The starting design is a helical minibinder of 93 residues, set against a 3-hydroxyacyl-CoA dehydrogenase C-terminal domain-containing protein from Obtectomera, possibly just one domain of it.

Target sequence: MYPNYEKNGDASAKDIDVAMKLGAGIPMGPLELADFTGLDTKQAILNVMLQTTGDPVFKPIPLLDKMVKEGKYGRKTGEGIYNY

Starting design: SPSLKERIINMEKGALIFLRIYFLLKEGDDKEEKKEALEQIKKLLDQISDKNVRKNKKILKLLLEKFKKNPKRKKILEEVIEIFEERIKKSDQ

Modelled complex:
């Protein structure tokens, strides 16, 4: 009785975080941490890093921008990469 | 200190790799966004230590087993793993 990953992007987030917790031995996966920090904060950090370094690896992520526009910031809004 | 600033930047690059992988797996149907995400992952790997590239490749291979019955996402993840393997081969020359 596994979630249908094709119909639920949130299943991908859980799988990534579980693999990181087990593989790296860390208490919180990167996507849970992003929701804890706030997706609006992650977006702002990317923008600052792009302006400060000029490095294109810090270019905006379109789906992150979309989620922030929709008010999905993470834990503090009840919805982000995960639902809370 | 400059060492602290470099450590913070490198931590953001590491976290950014998995954030981009997540959105790549979520976005699977948008060809332009897929191409851009793969390109950015490749550029990030050129800026990550050989040790961390190998560590993250092992984690991605474990993740691949979770998608055995999801052929679209399995294929996308295999493309990401190939980029990691190419980066490792460059380092071994």
């Amino acid at each position: 009785m596994y979630p249908n990953y094709e119909k639920n992007g949130d299943a991908s987030a859980k799988d990534i975080d579980v693999a990181m917790k087990l593989g790296a031995g860390i208490p919180m996966g990167p996507l849970e941490l992003a929701d804890f920090t706030g997706l609006d904060t992650k977006q702002a950090i990317l923008n600052v890093m792009l302006q400060t370094t000029g490095d294109p690896v810090f270019k905006p992520i379109p789906l992150l921008d979309k989620m922030v526009k929709e008010g999905k910031y993470g834990r503090k809004t009840g919805e982000g990469i995960y639902n809370y | 200190s400059p060492s602290l600033k470099e450590r913070i930047i490198n931590m953001e690059k590491g976290a950014l790799i998995f954030l981009r992988i997540y959105f790549l797996l979520k976005e699977g149907d948008d060809k332009e966004e897929k191409k851009e995400a793969l390109e950015q992952i490749k550029k990030l790997l050129d800026q990550i230590s050989d040790k961390n590239v190998r560590k993250n490749k092992k984690i991605l291979k474990l993740l691949l087993e979770k998608f055995k019955k999801n052929p679209k996402r399995k294929k996308i993840l295999e493309e990401v793993i190939e980029i990691f393997e190419e980066r490792i081969k460059k380092s071994d020359q």

The binder's first helix lies along a largely hydrophobic surface that includes target I16, M20, L46, F58 and I61. Its second helix meets the loop around target V57, and its third rests against the helix carrying target D15 and A19. All structures here are modeled, and every effect on binding is a prediction rather than a measurement.

Q: Binder E12 forms a salt bridge with target K42 and touches I45, while binder E33 meets target P62. What do E12->F and E33->I do together?

A: Computed binding goes up, and this mutant becomes the baseline. F12 gives up the salt bridge but lies against target I45, L46 and F58; I33 has no steady contact. Covering that hydrophobic patch plausibly helps, though neither substitution is tested alone.

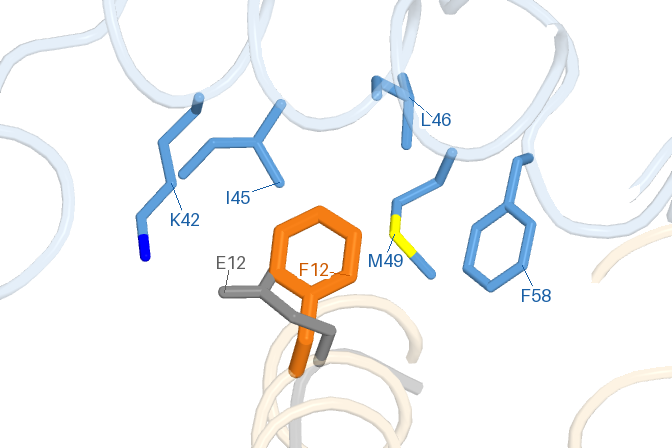
E12->F near target K42, I45, L46, M49 and F58, with the old side chain gray, the new one orange and target residues blue. Only one of the repeated predictions is pictured each time, with dashes for its possible hydrogen bonds; the text counts only contacts that most of the models share.

Q: Binder A15, in the first helix, has no steady target contact. What about A15->N?

A: It is predicted to improve binding and is carried forward. N15 only grazes target P30, L33 and K42, too little to explain the gain clearly.

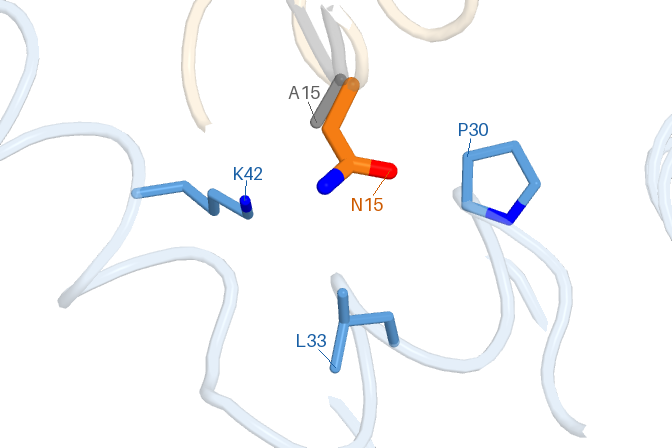
A15->N with target P30, L33 and K42.

Q: Neighboring binder G14 also lacks a steady contact. How does G14->S fare?

A: Computed binding is essentially unchanged, so the baseline stays. Serine makes no lasting contact either.

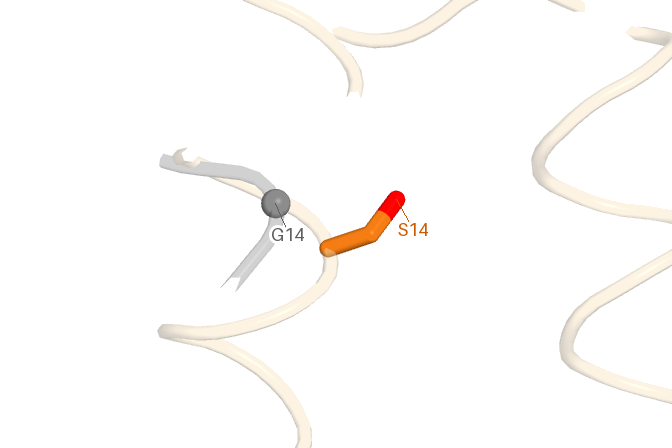
G14->S, with no target residue close enough to draw.

Q: Binder L16 rests against target L46 and F58. What follows from L16->D?

A: Computed binding goes down sharply. D16 forms a salt bridge with target K42, but the leucine's contacts vanish, and binder F12 loses L46 and F58 too. The charge pair apparently cannot repay the lost hydrophobic packing.

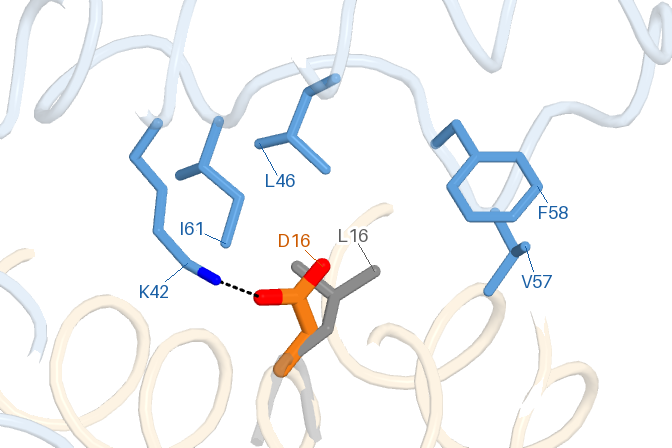
L16->D among target K42, L46, V57, F58 and I61.

Q: In the third helix, binder L63 touches target D15 and I16. What does L63->Y do?

A: The substitution is computed to be unfavorable. Y63 keeps both neighbors and hydrogen-bonds to the backbone of target S12, but binder K66 loses target D15. The larger ring may disturb the local fit.

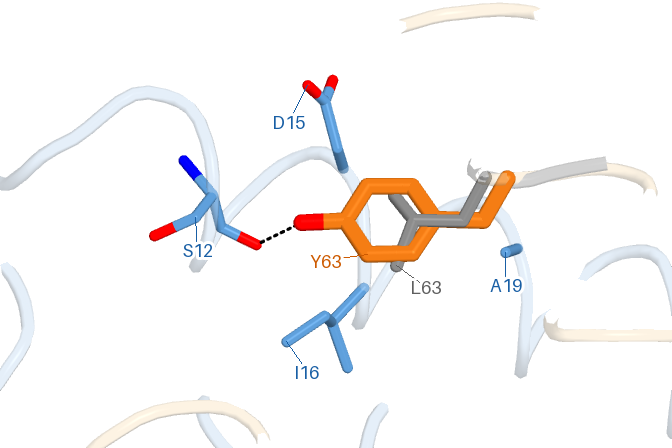
L63->Y beside target S12, D15, I16 and A19.

Q: Binder F23 contacts target I61, L63, L64 and M67, while binder F67 by now has no steady partner. What about F23->V with F67->K?

A: The pair is computed to be favorable and joins the baseline. V23 retains only target L63, while K67 forms a salt bridge with target D15. Binder Y22 gains target S12 and L63, and binder L25 gains S12. The charge pair or a reseated first helix could be responsible; the effects cannot be separated.

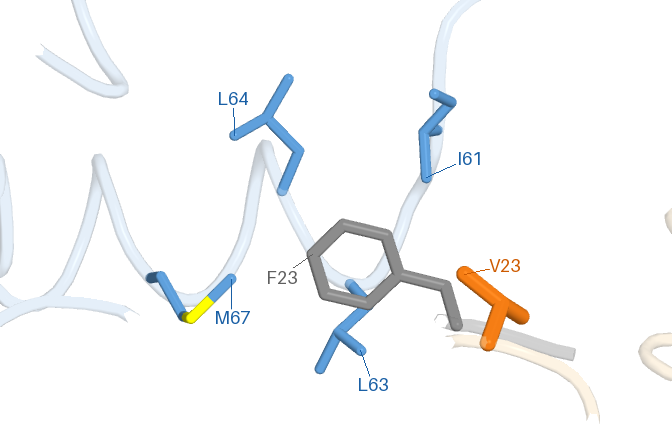
F23->V near target I61, L63, L64 and M67.

Q: Binder L16 still sits against target L46 and F58. How does L16->N fare?

A: It is predicted to impair binding severely. N16 hydrogen-bonds to the backbone of target V57 but leaves L46 and F58. As with aspartate, a polar group seems a poor replacement for leucine on this oily patch.

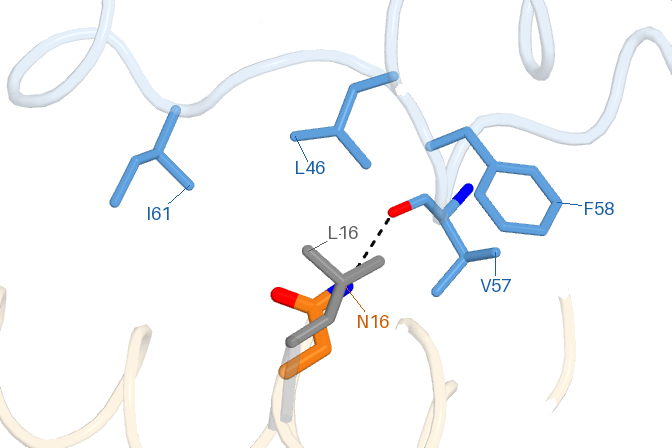
L16->N with target L46, V57, F58 and I61.

Q: Binder L19 contacts target I61, and binder K43 brushes target P56 and V57. What happens with L19->K and K43->A?

A: Computed binding falls steeply, and the binder can no longer be placed reliably. A charge in hydrophobic surroundings at position 19 is a likely cause, but K43->A may contribute.

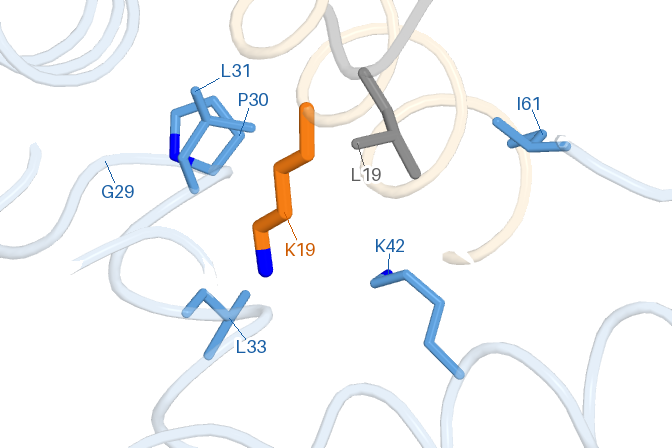
L19->K, laid onto the earlier design's pose, with target G29, P30, L31, L33, K42 and I61.

Q: Binder G14 has no steady partner, while binder L25 touches target S12 and I16. What do G14->S and L25->F do?

A: This mutant is computed to be strongly unfavorable, with no trustworthy binding arrangement. Since G14->S alone made little difference on an earlier baseline, suspicion falls on the phenylalanine, which may be too bulky here.

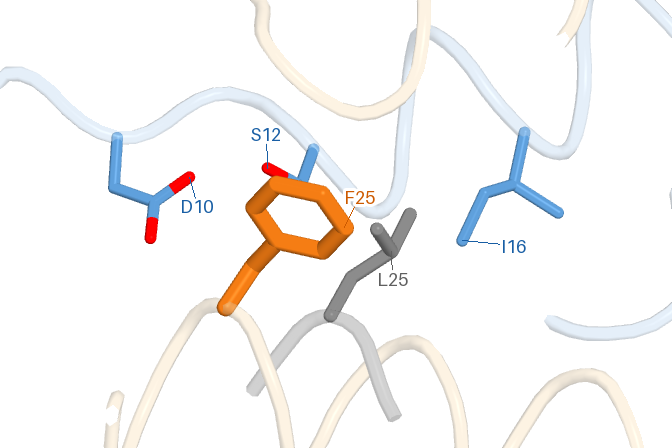
L25->F near target D10, S12 and I16.

Q: Binder loop residues I48 and K69 have no steady target contacts. What about I48->L with K69->N?

A: Computed binding holds roughly level, and neither is kept. The new side chains do not engage the target either, and contacts elsewhere show both gains and losses.

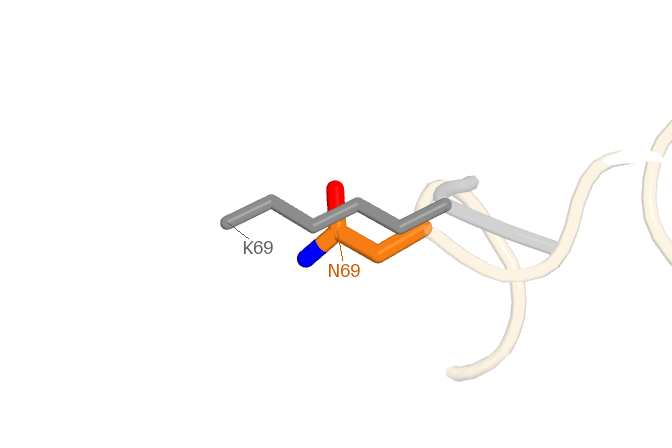
K69->N, with no target residue near enough to show.

Q: In the second helix, binder L44 lies against target V57. What does L44->R do?

A: Computed binding goes down a long way. The binder shifts on the target, leaving R44 just skimming target M20, while binder F12 loses target L46 and binder Y22 loses target L63. A long, charged side chain probably cannot reproduce leucine's fit against valine.

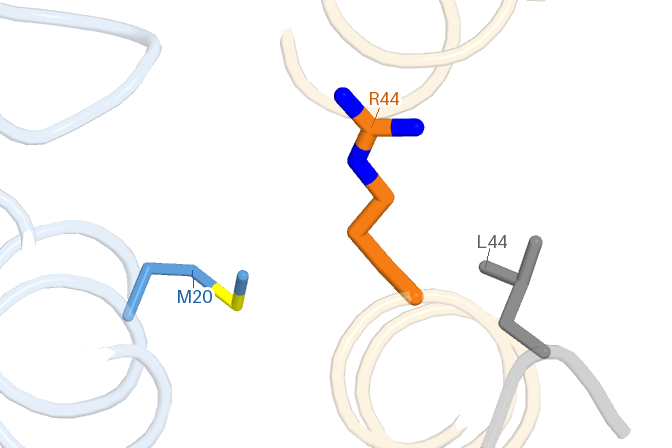
L44->R with target M20, the old binder laid onto the new pose.

Q: Binder F18 meets target I16, M20 and P30. How does F18->M fare?

A: It is predicted to impair binding greatly. M18 touches the same residues, although binder I9 loses target M49 and binder L63 loses target I16. The contacts do not readily explain so large a drop; perhaps a rigid ring fills the site better than a flexible chain.

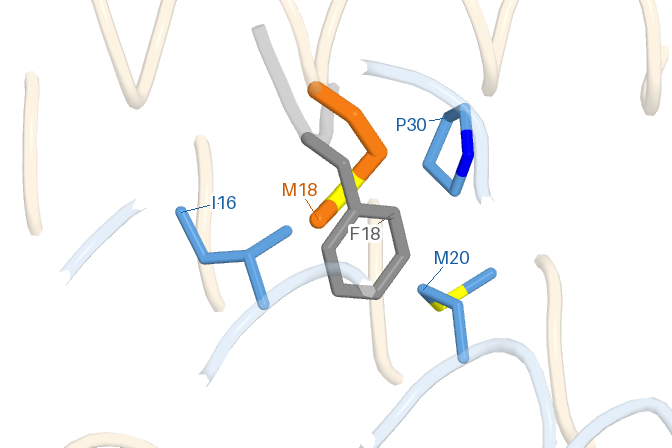
F18->M against target I16, M20 and P30.

Q: Binder Y22 touches target S12, A13, I16, L31, L63 and I81. What follows from Y22->S?

A: Computed binding drops drastically, and the model finds no convincing placement. Serine is presumably too small to span the surfaces that the aromatic ring connects.

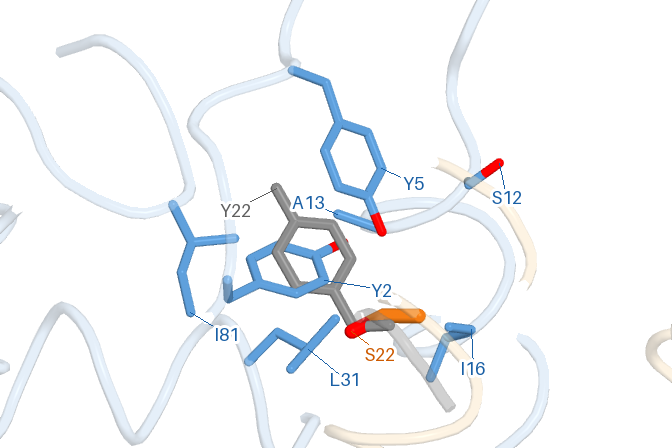
Y22->S among target Y2, Y5, S12, A13, I16, L31 and I81.

Q: Binder F18 contacts target I16, M20 and P30, and binder I59 contacts target A19, M20 and G23. What about F18->M with I59->V?

A: The combination is computed to be highly unfavorable, and its position on the target is uncertain. F18->M alone already causes a large predicted loss, so this says little about valine at 59.

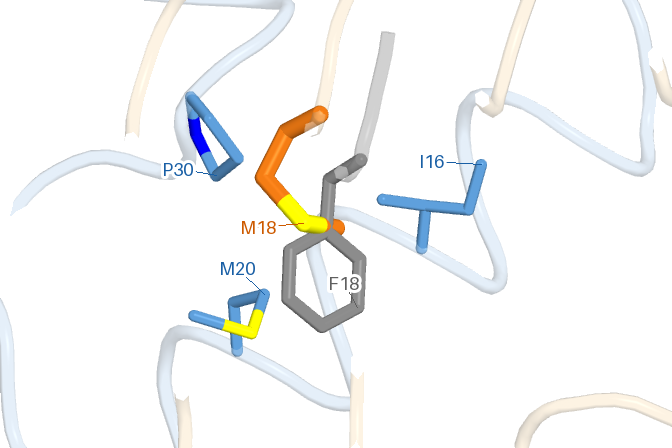
F18->M shown with target I16, M20 and P30.

Q: Binder K13 lightly touches target F58, and binder D92, in the fourth helix, has no steady contact. What do K13->Y and D92->E do?

A: Together they are predicted to impair binding heavily, leaving no dependable model of the complex. Tyrosine might crowd the interface, but the original contacts offer little explanation, and neither substitution is isolated.

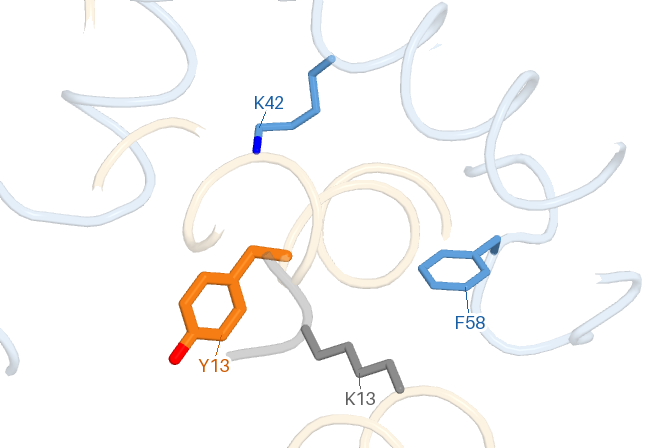
K13->Y, laid onto the earlier design's pose, with target K42 and F58.

Q: Binder K26 lies against target L63. How does K26->R fare?

A: Computed binding hardly moves, and lysine stays. Arginine keeps the same contact, as might be expected of another long, positive side chain.

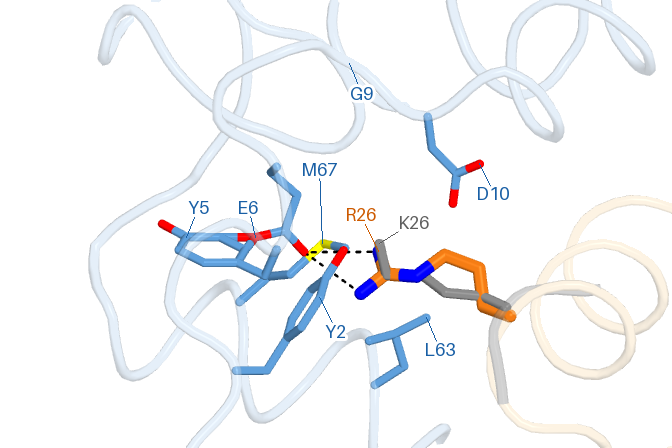
K26->R near target Y2, Y5, E6, G9, D10, L63 and M67.

Q: In the third helix, binder L62 touches target L22. What does L62->R do?

A: Computed binding goes down. R62 makes only glancing contact with target L22 and G23. Binder K26 gains a salt bridge with target D10, but that apparently does not offset loosening the leucine pair.

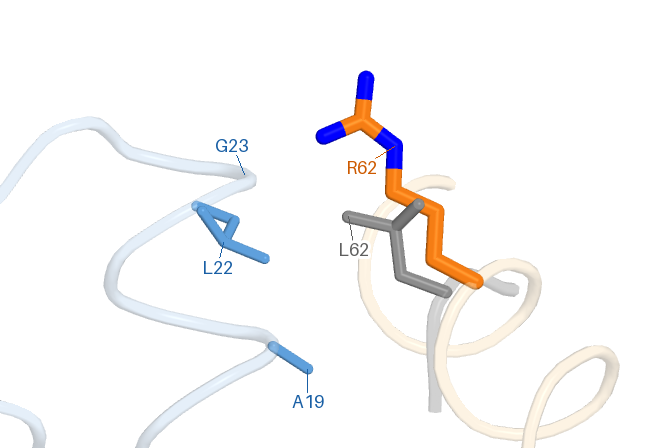
L62->R beside target A19, L22 and G23.

The best design overall carries E12->F, A15->N, F23->V, E33->I and F67->K. It is predicted to bind far better than the start, with a confidently modeled interface.

Final design: SPSLKERIINMFKGNLIFLRIYVLLKEGDDKEIKKEALEQIKKLLDQISDKNVRKNKKILKLLLEKKKKNPKRKKILEEVIEIFEERIKKSDQ

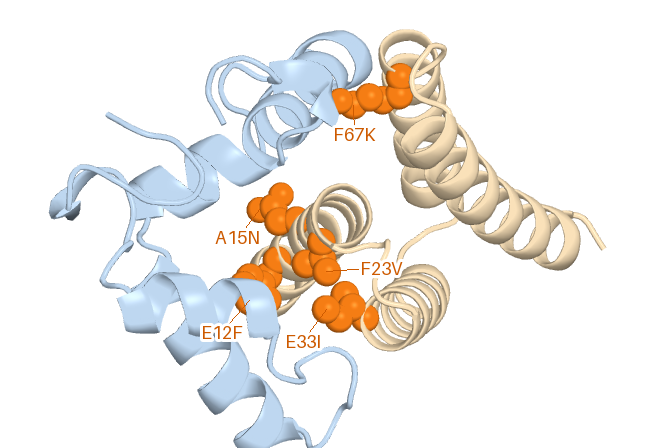
The whole final complex, with the target pale blue, the binder pale orange and side chains that differ from the start as orange spheres.

The predictions favor a binder whose first helix covers the target's hydrophobic surface with well-fitted side chains. That means leucine at binder position 16 against target L46 and F58, phenylalanine at 18 against target I16, M20 and P30, and tyrosine at 22 reaching from target A13 to I81. Binder leucines 44, 62 and 63 support it from the flanking helices, and asparagine is preferred to alanine at 15. Evidence from paired substitutions, which is less certain, favors binder F12 on the L46 patch, leucines at 19 and 25, the smaller V23, and K67 opposite target D15.

The predictions argue against polar or charged replacements for the interface leucines, against giving up the rings at binder 18 and 22, and against extra bulk at binder 63 and probably 25. At binder 16 and 63, even a new hydrogen bond or salt bridge comes with lower computed binding, so a close hydrophobic fit appears to matter most.